Researcher: The target is SiaC, a bacterial protein that modulates the biofilm regulator SiaD: SYPENSYELFGQVIDWVERFLADGQRPLELDLRLLYLNTSSIKAMMDILDLLEEAHQGGRPVSLRWHYDRRNERVAELAEEFREDCSFPFAIPAHDE

The starting nanobody, numbered sequentially along its chain, is: QVQLQESGGGLVQAGGSLRLSCAASGRILVIKSMGWYRQAPGKERELVATISYVGKTTYADSVRGRFTIARDNAKNTVYLQMNSLNPEDTAVYYCNAEELEDEYLPRYNYWGQGTQVTVSS

Co-folded model of the target and the binder:
């Protein structure tokens, strides 16, 4: 699948999200897939979540779909833990591929 | 290892204010949450306030409305603004940080050495 306005590379995604949020009032629907669970990718995800929560608290419609491979339950567990602290719509869809 | 350094404690008159700071240093990977606890003489350490990476806060009932916790993620620093202090707030205040290590985690809690807050009547 090809999520609208999403990127899989962390530095590019953070920059893109910042520019998108600075440009007007359009809703943001972000689809992400974490390819690697290392410190850098976890930190990047936390930075993205911080940006989304700030926008949400400011009244901007935002949502996130955090995609993971069904065979890797550790990703889902981490995503669920982060979701507990967020107040915007945050889905964690599983995929078989 | 993460090391936590508190500052900002001291002696203050009842009704006064203090602002505590706690900076994390060392080889810092990912700090998920930070918080403040306190321990008065002869009592157990108790939670005062916590703050998550995205700014979600919790407060003990005894300090709600008087204390405000804040966090600067870029500096790995947490602050506690303490207003309307009373003598029952007298305690050693400890900084706490929960760090996520590399992927597939153990979770580590780090504690500072504490800073004394004394509120005189």
């Amino acid at each position: 699948s090809y999520p609208e306005n999403s990127y899989e590379l962390f530095g590019q995604v953070i920059d893109w999200v910042e520019r998108f949020l600075a440009d007007g009032q359009r809703p943001l629907e972000l689809d992400l897939r974490l390819l690697y669970l290392n410190t850098s990718s976890i930190k990047a995800m936390m930075d993205i979540l911080d940006l989304l929560e700030e926008a949400h608290q400011g009244g901007r419609p935002v949502s996130l779909r955090w995609h993971y491979d069904r065979r890797n339950e550790r990703v889902a567990e981490l995503a669920e833990e982060f979701r507990e602290d967020c107040s915007f719509p945050f889905a964690i869809p599983a995929h078989d591929e | 290892q993460v090391q936590l350094q508190e500052s900002g404690g001291g002696l203050v008159q009842a009704g006064g204010s203090l602002r505590l700071s706690c900076a994390a240093s060392g080889r810092i990977l990912v700090i998920k949450s930070m918080g403040w606890y306190r321990q008065a003489p002869g009592k157990e350490r108790e939670l005062v306030a916590t703050i998550s990476y995205v700014g979600k806060t919790t407060y003990a009932d005894s300090v709600r409305g008087r204390f405000t916790i804040a966090r600067d993620n870029a500096k790995n620093t947490v602050y506690l603004q303490m207003n309307s202090l009373n003598p029952e707030d007298t305690a050693v205040y400890y900084c706490n940080a929960e760090e996520l290590e590399d992927e597939y985690l153990p979770r580590y809690n780090y504690w500072g050495q504490g800073t004394q807050v004394t509120v005189s009547s």

Where do they meet?

Modeller: On a mostly helical surface, where the target's hydrophobic Met46, Leu49, Leu78 and Phe82 lie among acidic Asp50, Glu53, Glu81 and Asp85. All three CDR loops contribute. The structures and binding changes here are predictions, not measurements.

Researcher: Does Val54Ala compromise recognition of the target?

Modeller: Yes, predicted recognition is severely compromised. Val54 in CDR2 nestles against the target's Leu49, Asp50, Glu53 and Asp85. With alanine, the nanobody cannot be placed reliably, suggesting that a lone methyl group fills too little of that space.

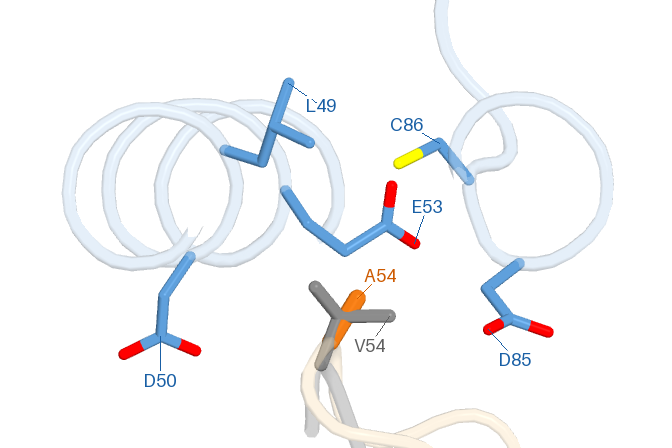
Val54Ala near the target's Leu49, Asp50, Glu53 and Asp85, with the old side chain gray, the new one orange and target residues blue. Dashes in these pictures mark polar contacts in a single prediction; the text counts only contacts that most of the models share.

Researcher: Is Val54Arg + Asp102Tyr enhancing, neutral or detrimental for affinity?

Modeller: Strongly detrimental in the prediction, with no trustworthy binding mode. Arginine might seem suited to the acids around Val54, but it may be too long for a spot that holds valine. Asp102 in CDR3, which only grazes the target's Asn38 and Thr39, changes too, so the blame cannot be divided.

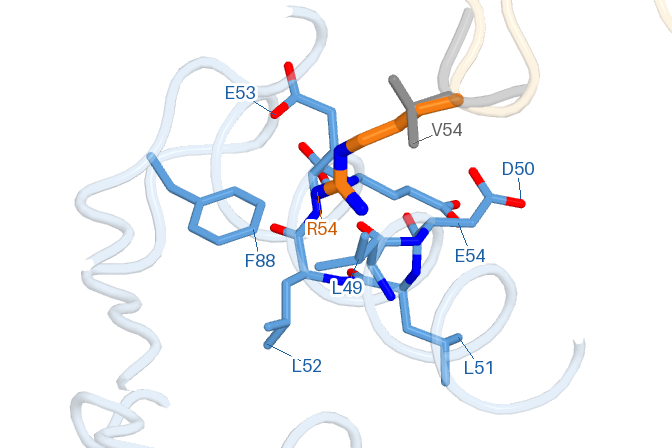
Val54Arg, laid onto the parent's pose, near the target's Leu49, Asp50 and Glu53.

Researcher: Might Tyr53Met + Glu103His be expected to bind more poorly?

Modeller: Yes, poorer binding is expected, and the pose becomes uncertain. Tyr53 in CDR2 rests on the target's Met46, while Glu103 in CDR3 only brushes its Leu37. Trading a flat ring for a flexible chain is the likelier cause, though neither edit is isolated.

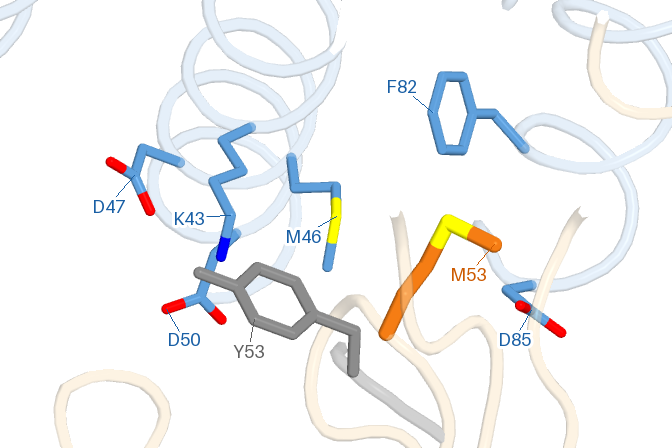
Tyr53Met near the target's Met46, Asp50 and Phe82.

Researcher: Does Ser52Thr compromise recognition?

Modeller: No, predicted recognition is essentially unaffected. Both small hydroxyl side chains lie against the target's Asp85, so this CDR2 position seems to have room for a methyl group. Meanwhile the binder's Ile28 and Asp102 replace Leu29 against the target's Thr39. The parent sequence, the best so far, stays.

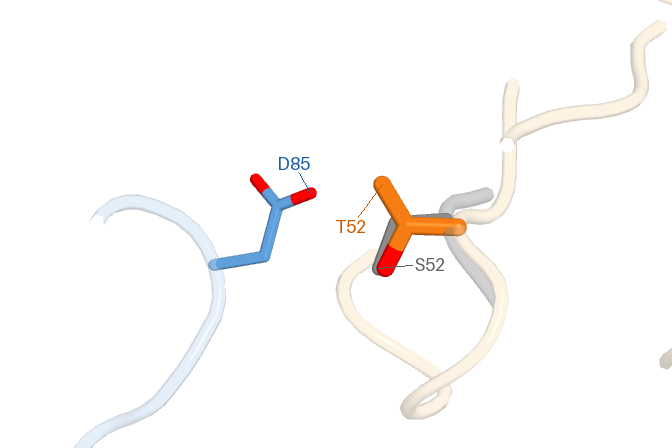
Ser52Thr beside the target's Asp85.

Researcher: How would you classify Leu100Ile + Leu105Phe?

Modeller: Enhancing, as modelled, so this becomes the parent sequence. In CDR3, Ile100 keeps leucine's contact with the target's Phe82. Phe105 gives up the contact with the target's Leu78 without settling on another, and the binder's Leu29 leaves Thr39. Both replacements remain hydrophobic, which suits this patch, but the contacts do not explain the gain.

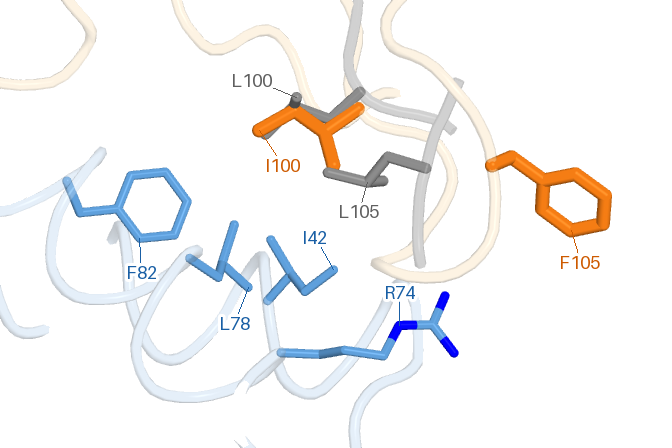
Leu100Ile + Leu105Phe near the target's Ile42, Arg74, Leu78 and Phe82.

Researcher: Might Val30His bind more poorly?

Modeller: Yes, far poorer binding is expected. In the parent sequence, Val30 of CDR1 fits against the target's Thr39, Ile42 and Met46. The mutant has no dependable pose, probably because a larger, polar ring fits badly on that mostly nonpolar surface.

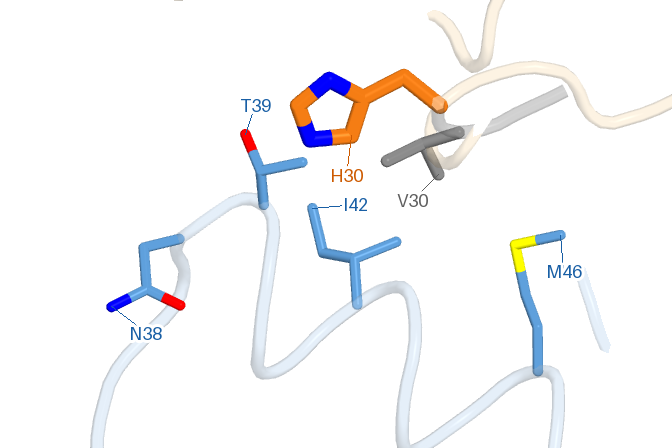
Val30His, laid onto the parent's pose, near the target's Thr39, Ile42 and Met46.

Researcher: Does Ser52Asn + Tyr104Phe compromise recognition?

Modeller: Yes, the prediction is worse. Asn52 almost loses serine's contact with the target's Asp85. In CDR3, Tyr104's packing on the target's Arg74 gives way to a backbone hydrogen bond. New contacts, including a salt bridge from framework Arg71 to the target's Asp50, do not compensate. Asparagine may fit poorly, but either edit could be responsible.

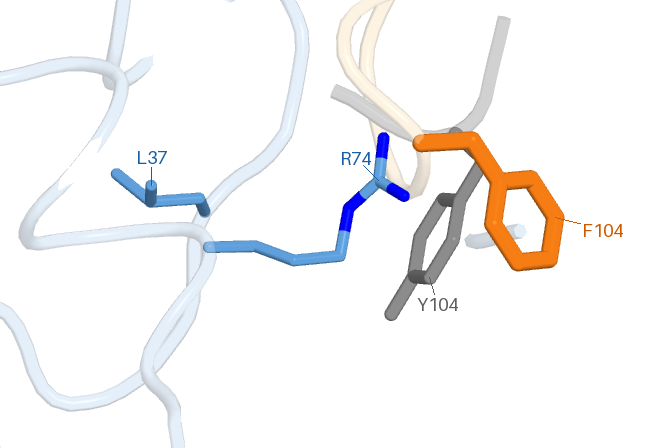
Tyr104Phe near the target's Leu37 and Arg74.

Researcher: Is Ile28Phe enhancing, neutral or detrimental?

Modeller: Neutral in the prediction. Either side chain at this CDR1 position leans on the target's Thr39, and the ring apparently adds little. The binder's Asp102 gains a hydrogen bond to the backbone of Thr39, with no clear benefit. The edit is not kept.

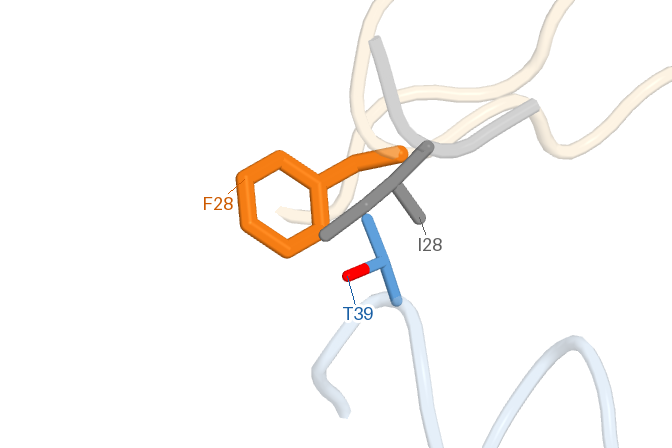
Ile28Phe beside the target's Thr39.

Researcher: Might Tyr104Glu bind more poorly?

Modeller: No; binding should be similar, so the parent sequence stands. Glutamate could in principle pair with the target's Arg74, but it makes a backbone hydrogen bond instead, which needs no particular side chain. Around the target's Thr39, the binder's Leu29 and Asp102 gain contact while Val30 loses it.

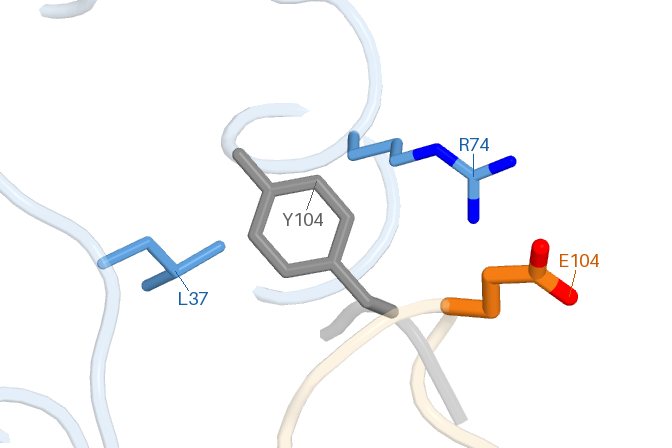
Tyr104Glu near the target's Leu37 and Arg74.

Researcher: Does Leu29Tyr + Ile31Trp compromise recognition?

Modeller: Yes, severely, according to the prediction, which finds no convincing pose. Leu29 only skims the target's Lys43, and Ile31 its Met46. Light contact need not mean spare room: two bulky aromatics might reshape CDR1 and displace Val30 between them.

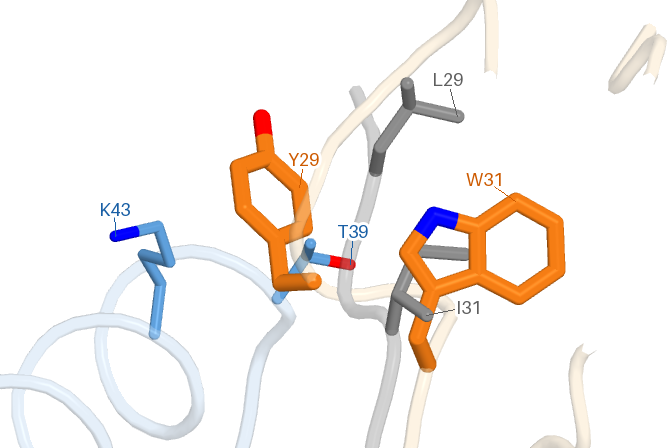
Leu29Tyr + Ile31Trp, laid onto the parent's pose, near the target's Thr39 and Lys43.

Researcher: Where does Ile100Ala + Glu103Lys fall for affinity?

Modeller: It is computed to be strongly detrimental, leaving the pose unresolved. Alanine removes most of the side chain that covers the target's Phe82, a plausible cause. However, lysine also reverses a charge near the target's Leu37, and both mutants that alter Glu103 fare badly.

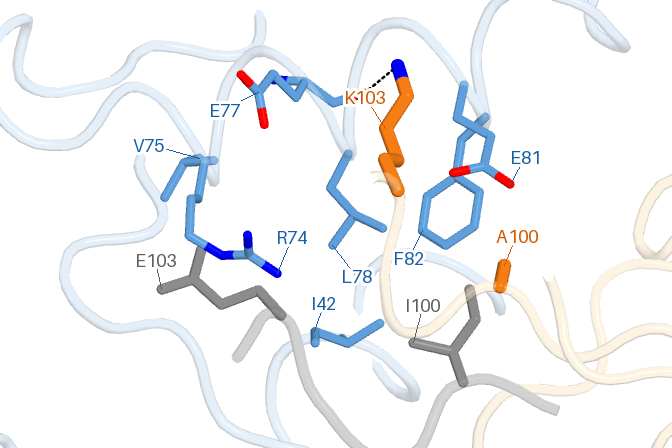
Ile100Ala + Glu103Lys near the target's Arg74, Leu78, Glu81 and Phe82.

Researcher: Might Tyr53Ser + Glu98Asn bind more poorly?

Modeller: Yes, much poorer binding is expected, with no reliable placement. In the parent sequence, Tyr53 spans the target's Met46, Leu49 and Phe82 and hydrogen-bonds to the backbone of Phe82. Serine is too short for that job. Neutralizing Glu98 in CDR3 should ease repulsion from the target's Glu81, but any such benefit is hidden here.

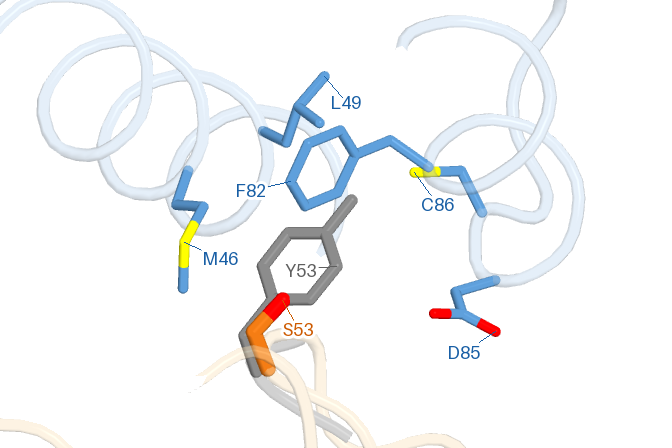
Tyr53Ser near the target's Met46, Leu49 and Phe82.

Researcher: Does Glu99Leu compromise recognition?

Modeller: No, predicted recognition improves, and this becomes the parent sequence. Neither residue at this CDR3 position makes lasting contact with the target, although the binder's Arg71 gains a salt bridge to the target's Asp50. The effect seems indirect: leucine may steady the loop, or shedding a negative charge may help against an acidic surface.

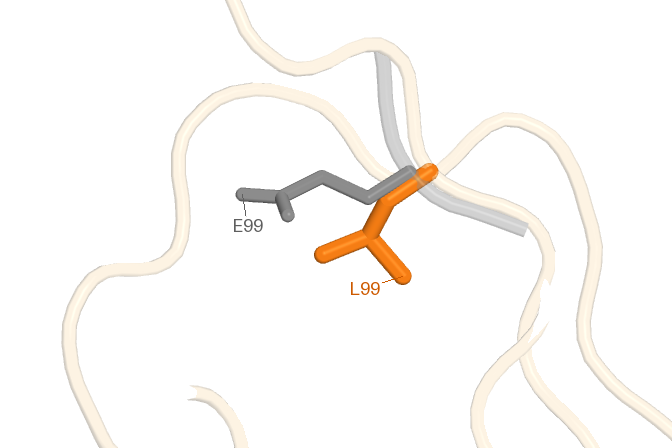
Glu99Leu, with no target residue close enough to be drawn.

Researcher: How would you classify Leu29Gln + Asp102Tyr?

Modeller: Detrimental, as modelled. Gln29 grazes the target's Thr39, where leucine grazed Lys43. Tyr102 packs on the target's Asn38, more contact than aspartate had, but the binder's Tyr104 loses its backbone hydrogen bond to Arg74. The large ring may shift CDR3, though glutamine could also contribute.

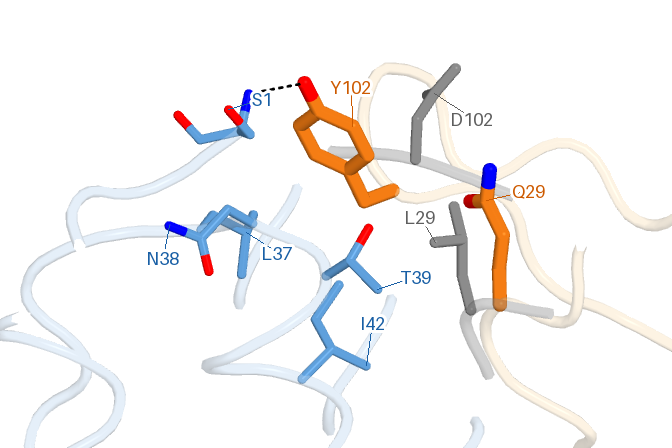
Leu29Gln + Asp102Tyr near the target's Leu37, Asn38 and Thr39.

Researcher: Might Lys32Arg + Arg107Ala bind more poorly?

Modeller: Yes, far poorer binding is expected. Lys32 in CDR1 and Arg107 in CDR3 both form salt bridges with the target's Glu81. Arg32 preserves one, but Ala107 abandons the other, making it the likelier culprit. Framework Asn73 also loses its hydrogen bond to the target's Asp50. The binder's Glu98 no longer crowds Glu81, but that does not offset the losses.

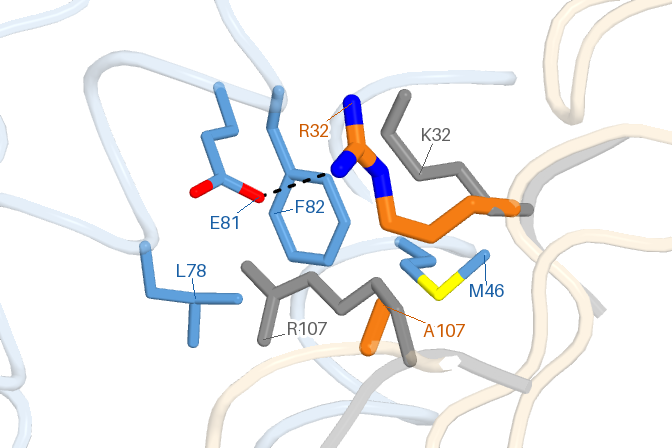
Lys32Arg + Arg107Ala near the target's Leu78, Glu81 and Phe82.

Researcher: Does Tyr104His compromise recognition?

Modeller: No, predicted recognition is about the same, and tyrosine stays. Histidine retains the backbone hydrogen bond to the target's Arg74. As with glutamate, this suggests the side chain matters little here.

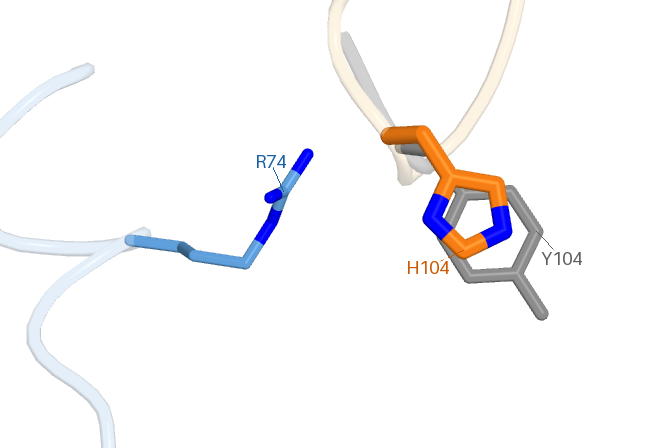
Tyr104His beside the target's Arg74.

Researcher: Is Val30Pro + Asp102Ser enhancing, neutral or detrimental?

Modeller: Enhancing in the prediction, and both edits are kept. Val30 lay on the target's Ile42 and Met46, whereas Pro30 meets Thr39, Lys43 and Met46. Ser102 settles against the target's Asn38. The binder's Ile28 also reaches Lys43, and Ile100 reaches Leu78. Compact, nonpolar proline may stiffen CDR1, while serine removes another negative charge without adding bulk. Neither can take sole credit.

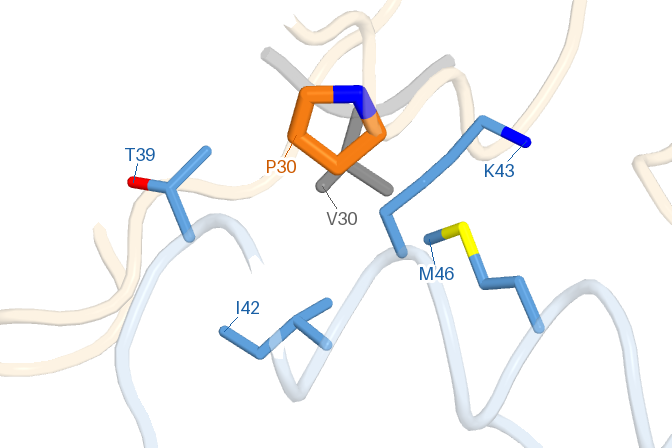
Val30Pro near the target's Thr39, Ile42, Lys43 and Met46.

Researcher: Might Pro30Ile + Tyr53Arg bind more poorly?

Modeller: Yes, much poorer binding is expected, and no credible pose emerges. Isoleucine gives up proline's rigidity against the target's Thr39, Lys43 and Met46. Arginine brings a charge to where Tyr53 covers the target's Met46, Leu49 and Phe82. That seems the greater mismatch, consistent with the other Tyr53 replacements, although each comes with a second edit.

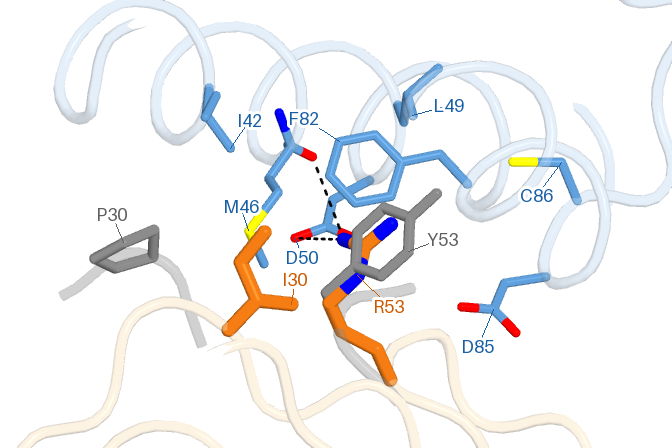
Pro30Ile + Tyr53Arg near the target's Ile42, Met46, Leu49 and Phe82.

Researcher: Which design comes out best overall?

Modeller: The one carrying Val30Pro + Glu99Leu + Leu100Ile + Asp102Ser + Leu105Phe, predicted to bind far better than the start, with a confidently modelled interface: QVQLQESGGGLVQAGGSLRLSCAASGRILPIKSMGWYRQAPGKERELVATISYVGKTTYADSVRGRFTIARDNAKNTVYLQMNSLNPEDTAVYYCNAELIESEYFPRYNYWGQGTQVTVSS

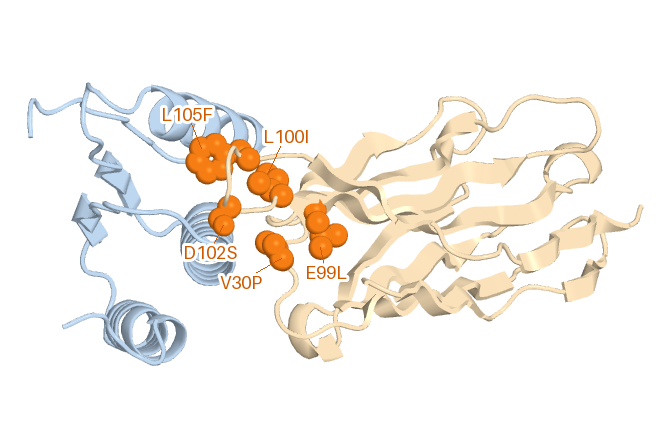
The final complex, with the target pale blue, the binder pale orange and side chains that differ from the start as orange spheres.

Researcher: So what does this target want from a binder?

Modeller: The predictions favor close hydrophobic coverage of its helices. That means tyrosine at binder position 53 over Met46, Leu49 and Phe82, valine at 54 beside Leu49, and a compact nonpolar residue such as proline at 30. Ile100 covers the target's Met46, Leu78 and Phe82, and in the final design Phe105 lies on its Leu37, Ile42, Arg74 and Leu78.

Around that core, they favor positive partners for the target's acids: Arg107 for Glu81, Lys32 and Lys56 for Asp85, and Arg71 for Asp50. Small hydroxyl side chains suit binder positions 52 and 102, and uncharged leucine suits 99, while 28 and 104 tolerate some variety.

They argue against shrinking Val54, putting histidine at 30 or, less certainly because the edits are paired, replacing Tyr53, trimming Ile100 or Arg107, and crowding CDR1 with aromatics at 29 and 31.